The binder covers a patch on a DUF3617 family protein from a Deltaproteobacteria bacterium, made up of lysine-rich strands with exposed backbone, nearby glutamates and a loop bearing a phenylalanine. All structures and binding outcomes here are predictions, with no experimental measurements behind them.

Target sequence: MLTTLLVLTLSAGTAFAEWTIRNDDHNSHELLKECGGKTEDWSIAGKVTKKLSIPAGATSCKITVKKTKTTCTVKDGESCTIDGSGKISKS

Starting minibinder, 87 residues: SSLSPSAIAALKRLYAKLTGRQRRDLRAKARRLIRKYGVTPDDANKIDKLNDELQDFLKANGVDVTADDLSANVAFALAVEVMAEDG

Folding the sequences together gives this model.
């Protein structure tokens, strides 16, 4: 039983937990992405949708739109949307 | 390589939307980005950067793919494949 479990873990590979962001605004937006205590500057172009990762060791990411200071926190399979006024919310 | 069956299937679905030339160009772009940003498969933020740049690249070249077609895990699979090809 242990050898079967070990083989399955090796063959399965490592997949990230994923989340989605959609920018419904025509303007690009500068973002802060905070996952597991690490903060990164990021951006998303107008009218773009991206499906992104949650780092190993983190359970969620917090996304802040710098211009409007609105935030969205997502776990695996969850989504954020930036509306036409540049405000982000859980969707 | 330790890619999951679902990651391999997702990468194959992306490739099915591309011509042979588009697949070659995507892989060449991925190699350049991996080198430029020091992408490693275990660095989720760099994989997200790779994914973001590759989606922009495909859009700029007239290829319409969804977020699911080129997700973080698809970008991860592509990075692993390209890095394995380079030896």
């Amino acid at each position: 039983m242990l050898t079967t479990l070990l083989v399955l873990t090796l063959s399965a590979g490592t997949a990230f937990a994923e989340w989605t962001i959609r920018n419904d605004d025509h303007n690009s937006h500068e973002l802060l992405k905070e996952c597991g205590g690490k903060t990164e500057d990021w951006s998303i172009a107008g009218k773009v949708t991206k499906k992104l990762s949650i780092p190993a060791g983190a359970t969620s990411c917090k996304i802040t739109v710098k211009k409007t200071k609105t935030t969205c926190t997502v776990k695996d399979g969850e989504s954020c949307t930036i509306d036409g006024s540049g405000k982000i919310s859980k969707s | 390589s330790s890619l999951s069956p679902s990651a391999i299937a997702a990468l194959k679905r992306l490739y099915a939307k591309l011509t042979g030339r588009q697949r070659r160009d995507l892989r060449a772009k991925a190699r350049r980005l991996i080198r430029k940003y020091g992408v490693t498969p275990d660095d989720a933020n760099k994989i997200d950067k790779l994914n973001d740049e590759l989606q922009d690249f495909l859009k700029a070249n007239g290829v319409d793919v969804t977020a699911d077609d080129l997700s973080a895990n698809v970008a991860f699979a592509l990075a692993v494949e390209v890095m394995a090809e380079d030896g």

At the start, the binder's third helix presents Asp48 and Asp52 to target Lys33 and Lys50. The following loop and the beginning of the fourth helix meet target Phe16, Glu18 and Lys51. Mutations always refer to binder residues, and each round is made from and compared with the working design, the best so far.

## Round 1: positions 52 and 73

With Asp52→Leu/Asn73→Val, the binder is predicted to hold the target far less firmly. Asp52 forms a salt bridge with target Lys50, and Asn73 hydrogen-bonds to target Glu18 and the Phe16 backbone. Hydrocarbon side chains can do neither, though the variant has no reliable pose to inspect. The starting design stays.

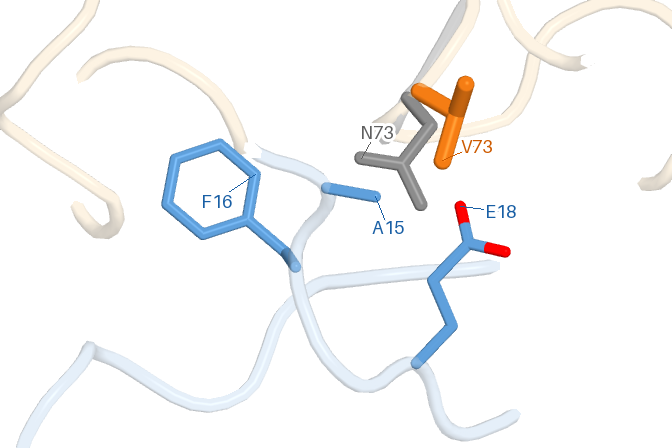
Asn73→Val overlaid on the earlier pose, with the old side chain gray, the new one orange and target Ala15, Phe16 and Glu18 blue. Throughout, dashed lines are the polar contacts of just the one model drawn; some don't hold up in repeat predictions, and the text doesn't count them.

## Round 2: positions 2 and 72

For this binder, Ser2→Asn/Ala72→Pro helps predicted binding, and both mutations are kept. In the N-terminal loop, a glancing contact becomes a backbone hydrogen bond to target Thr14. Pro72 gives up alanine's backbone bonds to target Glu18 and Lys51 but rests against both, plus Leu52 and Ser53. Proline may stiffen the start of the fourth helix, although either mutation could supply the gain.

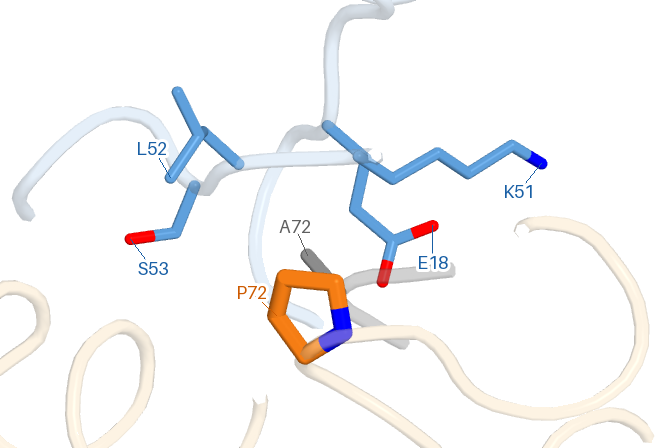
Ala72→Pro beside target Glu18, Lys51, Leu52 and Ser53.

## Round 3: positions 6 and 45

The computed change in binding for Ser6→Arg/Asn45→Ser is a decrease, so the pair is dropped. Position 6, in the first helix, makes no lasting contact either way. Asn45, in the third, hydrogen-bonds to target Lys33 and Glu40, whereas the shorter serine only grazes Glu40, which probably explains the loss. Binder Asp48 also loses touch with target Trp42.

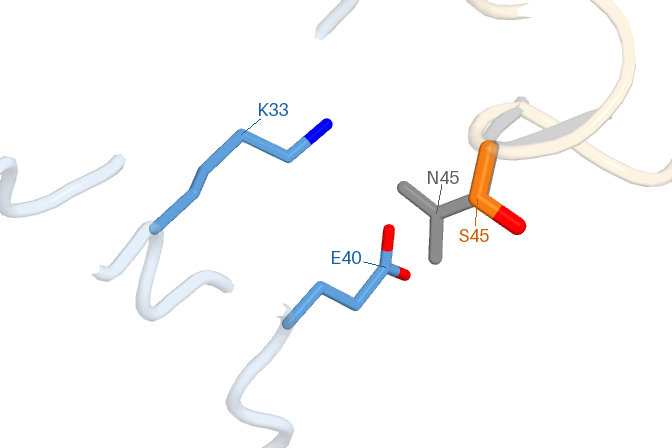
Asn45→Ser with target Lys33 and Glu40.

## Round 4: positions 48 and 52

Against the working design, the Asp48→Met/Asp52→Ile variant is expected to bind far more weakly and is discarded. It cannot be placed with confidence. The likely cost is the salt bridges to target Lys33 and Lys50, along with Asp48's hydrogen bonds to target Ser53.

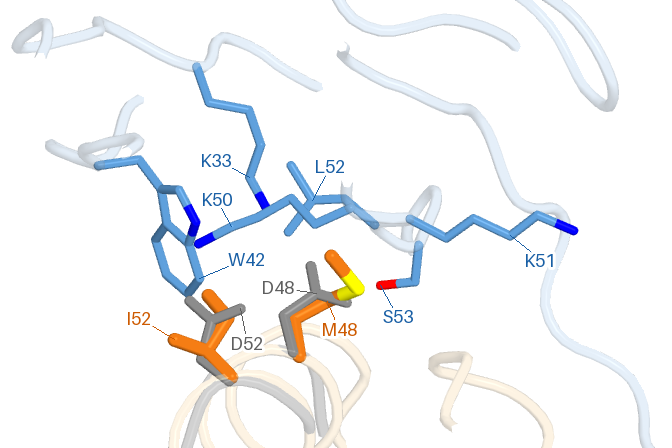
Asp48→Met/Asp52→Ile overlaid on the earlier pose, near target Lys33, Trp42, Lys50 and Ser53.

## Round 5: positions 5 and 56

With Pro5→Ser/Asp56→Glu, the modelled binder holds the target about as firmly, and the working design stays. Pro5, in the first helix, has only a faint contact with target Ser11 to lose. Neither acid at position 56, in the third helix, engages the target steadily.

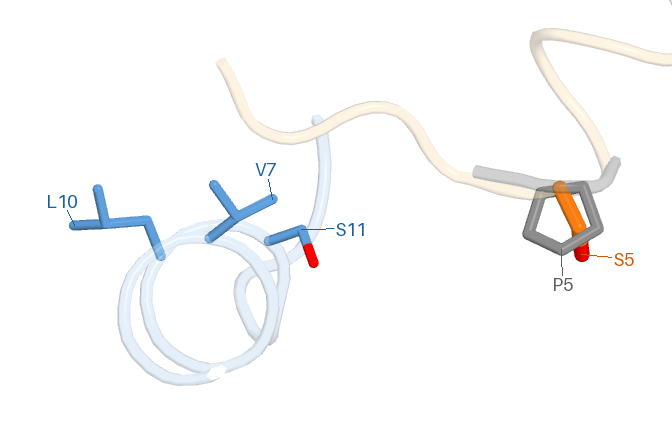
Pro5→Ser with target Val7, Leu10 and Ser11.

## Round 6: positions 2 and 71

Asn2→Asp/Ser71→Asp greatly hinders predicted binding and is set aside. Ser71, in the loop before the fourth helix, hydrogen-bonds to target Glu18. Aspartate puts a negative charge beside that glutamate, so repulsion is a plausible cause. Position 2 also loses its backbone bond to target Thr14.

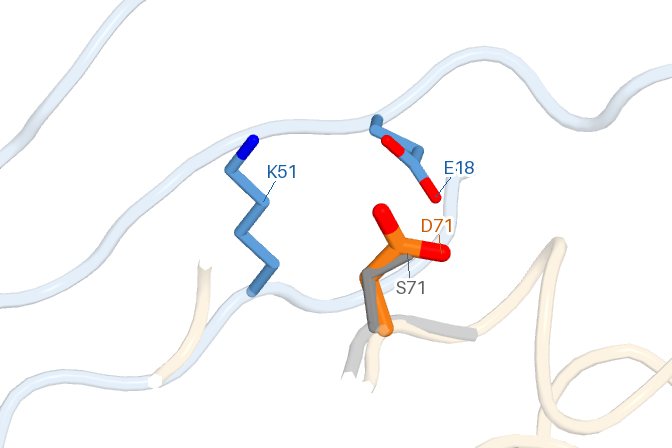
Ser71→Asp beside target Glu18 and Lys51.

## Round 7: positions 2 and 48

For Asn2→Leu/Asp48→Glu, the prediction is a large decrease in binding, and neither mutation is kept. No trustworthy pose shows what becomes of the contacts with target Thr14, Lys33 and Ser53. Glutamate preserves the charge, but its extra methylene may fit poorly where aspartate sits against target Trp42 and Leu52.

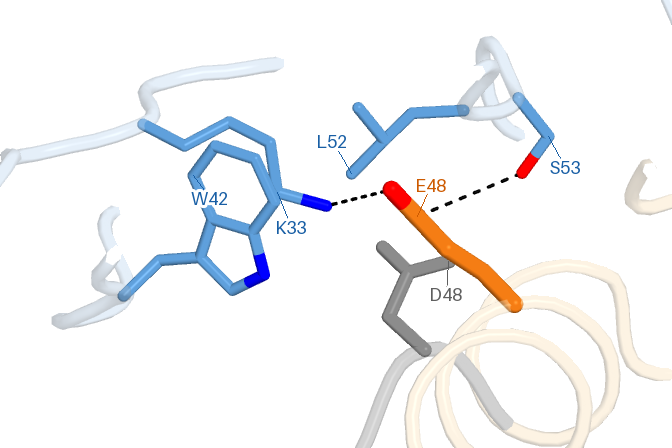
Asp48→Glu with target Lys33, Trp42, Leu52 and Ser53.

## Round 8: positions 3 and 6

The Leu3→Val/Ser6→Arg variant is predicted to bind more tightly than the working design and replaces it. Leu3 brushes target Thr14, Val3 brushes Ala12 and Gly13 as well, and binder Ser4 now settles against Gly13. Position 6 still makes no steady contact. The N-terminal loop may sit better, but these small changes explain little. Arg6 appearing in a gain also points to Ser45 as the problem in round 3.

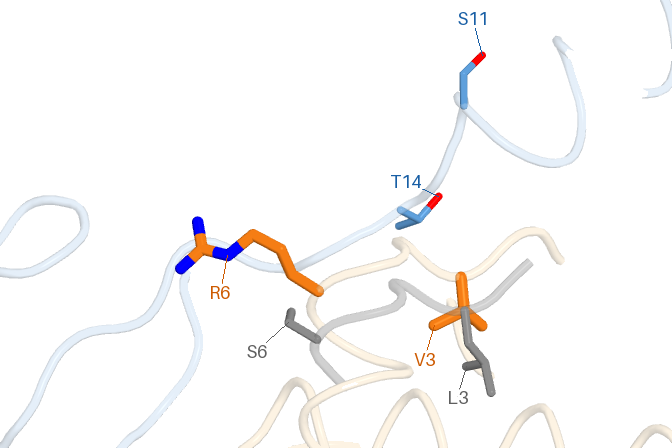
Leu3→Val/Ser6→Arg with target Ser11 and Thr14.

## Round 9: positions 67 and 76

With Ala67→Pro/Phe76→Leu, the binder is expected to hold the target more firmly, and both mutations carry forward. Pro67 keeps alanine's contact with target Thr49 but not Lys50. Leu76, in the fourth helix, lies against target Thr14 and Phe16 as phenylalanine does. Binder Ser71 and Asn73 lose some packing, so the contacts do not explain the gain. A stiffer loop at position 67 is one possibility.

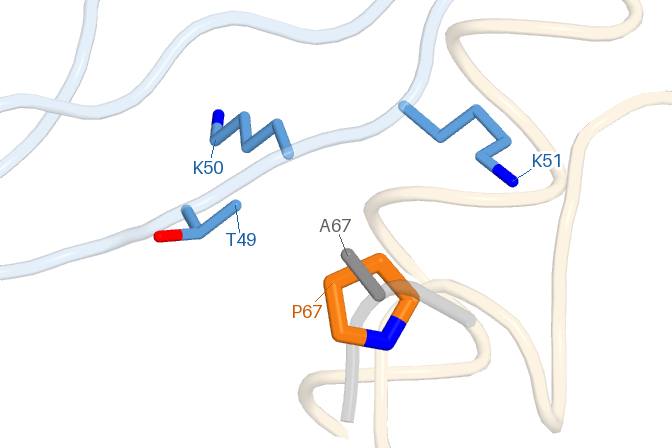
Ala67→Pro with target Thr49, Lys50 and Lys51.

## Round 10: positions 48 and 73

For this binder, Asp48→Glu/Asn73→Leu severely hinders computed binding and is dropped. Glu48 retains the bonds to target Lys33 and Ser53 but leaves Trp42. Leu73 cannot make asparagine's side-chain hydrogen bonds to target Glu18 and the Phe16 backbone. The pose shifts, and the N-terminal loop loses its bonds to target Thr14. Either mutation may contribute.

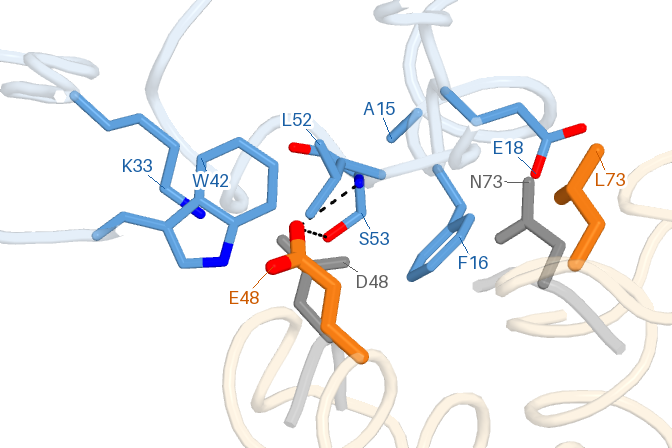
Asp48→Glu/Asn73→Leu with target Phe16, Glu18, Lys33, Trp42 and Ser53.

## Round 11: positions 2 and 5

The predicted change in binding for Asn2→Ser/Pro5→Ala is essentially none, so the working design stands. Ser2 makes the same backbone bonds to target Thr14 as Asn2. Ala5 gives up proline's contact with target Leu10, apparently at little cost.

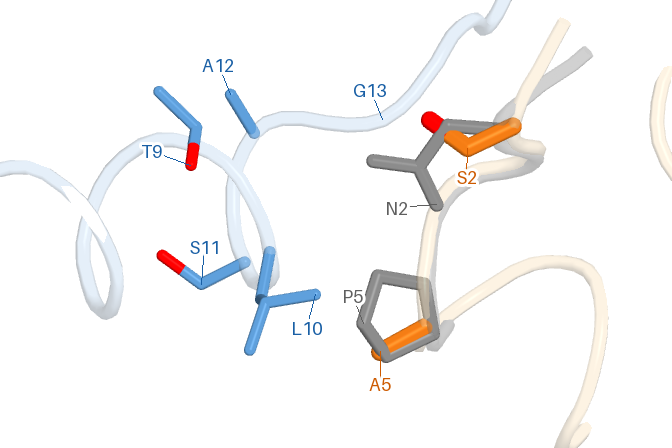
Asn2→Ser/Pro5→Ala with target Thr9 through Gly13.

## Round 12: positions 5 and 72

Compared with the working design, Pro5→Ala/Pro72→Ala binds far more weakly in the model and is not kept. Ala5 again loses target Leu10, which the previous round tolerates, so position 72 is the likelier cause. Alanine there restores the backbone bonds to target Glu18 and Lys51, suggesting that proline's shape or rigidity is worth more than those bonds.

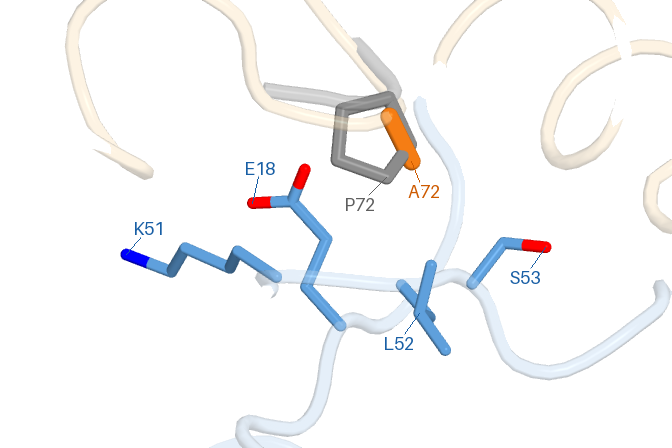
Pro72→Ala beside target Glu18, Lys51, Leu52 and Ser53.

## Round 13: positions 4 and 45

With Ser4→Thr/Asn45→Glu, the binder's predicted hold is less firm, and the pair is discarded. Glu45 trades hydrogen bonds with target Lys33 and Glu40 for a salt bridge to Lys38, but its charge sits close to Glu40. Thr4 touches target Ala15 instead of Gly13, and the loop's bonds to target Thr14 disappear. Both changes could be costly.

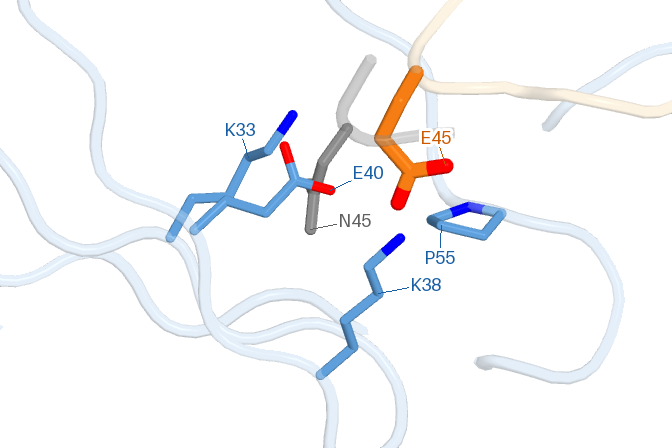
Asn45→Glu with target Lys33, Lys38, Glu40 and Pro55.

## Round 14: positions 2 and 73

Asn2→His/Asn73→Lys hinders modelled binding and is left behind. Despite its positive charge, Lys73 forms no salt bridge with target Glu18. It leans on that residue and Phe16 without asparagine's side-chain hydrogen bonds. His2 only skims target Gly13 and Thr14, and the loop's backbone bonds there are lost.

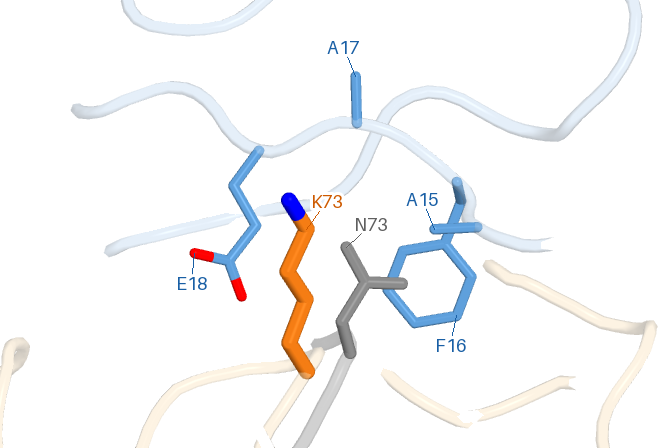
Asn73→Lys with target Ala15 through Glu18.

## Round 15: positions 68 and 72

For Asp68→Trp/Pro72→Trp, computed binding shows a large decrease, leaving the working design unchanged. The variant has no dependable pose. Tryptophan cannot replace the salt bridge from loop residue Asp68 to target Lys51, and is probably too bulky for proline's place between target Glu18 and Ser53.

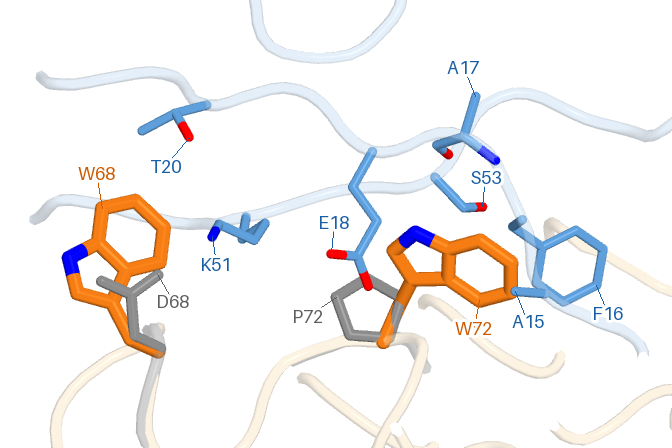
Asp68→Trp/Pro72→Trp overlaid on the earlier pose, near target Phe16, Glu18, Lys51 and Ser53.

## Round 16: positions 42 and 73

The Asp42→Asn/Asn73→Val variant is predicted to bind more weakly than the working design and is dropped. Binder loop position 42 loses only a slight contact with target Phe16. Val73 lacks the side-chain hydrogen bonds to target Glu18 and the Phe16 backbone, which seems the greater loss. The pose shifts, and the bonds to target Thr14 vanish.

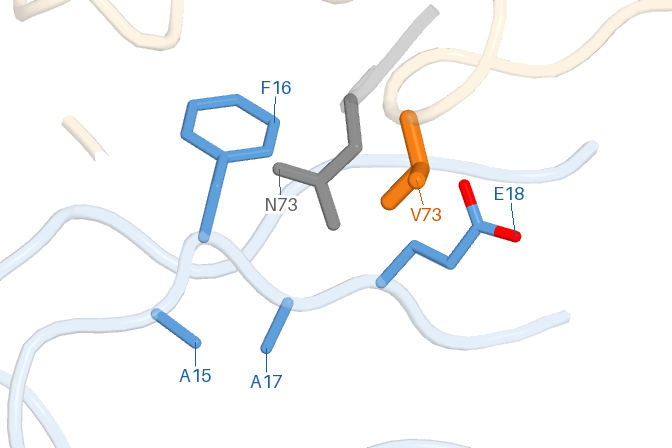
Asn73→Val with target Ala15 through Glu18.

## The best design and what the target favors

The best design comes from round 9 and is predicted to bind far better than the start, with a confidently modelled interface. It carries Ser2→Asn/Leu3→Val/Ser6→Arg/Ala67→Pro/Ala72→Pro/Phe76→Leu.

Final sequence: SNVSPRAIAALKRLYAKLTGRQRRDLRAKARRLIRKYGVTPDDANKIDKLNDELQDFLKANGVDVTPDDLSPNVALALAVEVMAEDG

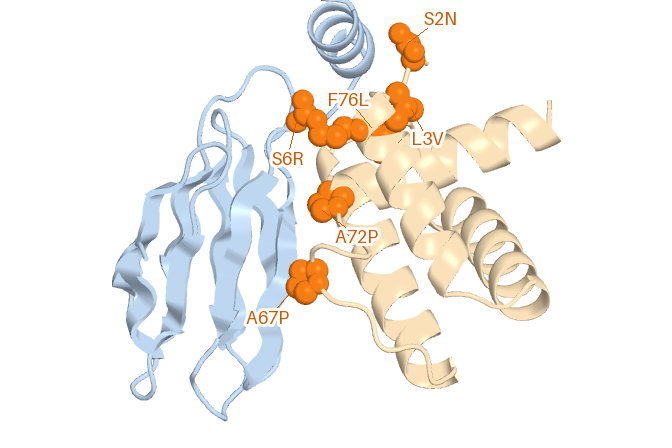
The final complex, with the target pale blue, the binder pale orange and side chains that differ from the start as orange spheres.

The predictions favor aspartates at binder positions 48, 52 and 68, facing target Lys33, Lys50 and Lys51. Near the target's acids they favor neutral hydrogen-bonding side chains: Asn45 at Glu40, and Ser71 and Asn73 at Glu18. They also favor proline at 72, nonpolar Ala44, Ile47 and Leu76 against target Phe16, and an N-terminal backbone that pairs with target Thr14. Positions 5 and 56 appear tolerant.

Because the mutations come in pairs, these assignments remain inferences. The predictions argue against swapping polar anchors for hydrophobic residues, placing acids beside target Glu18 or Glu40, lengthening Asp48, or replacing Pro72 or Asn73.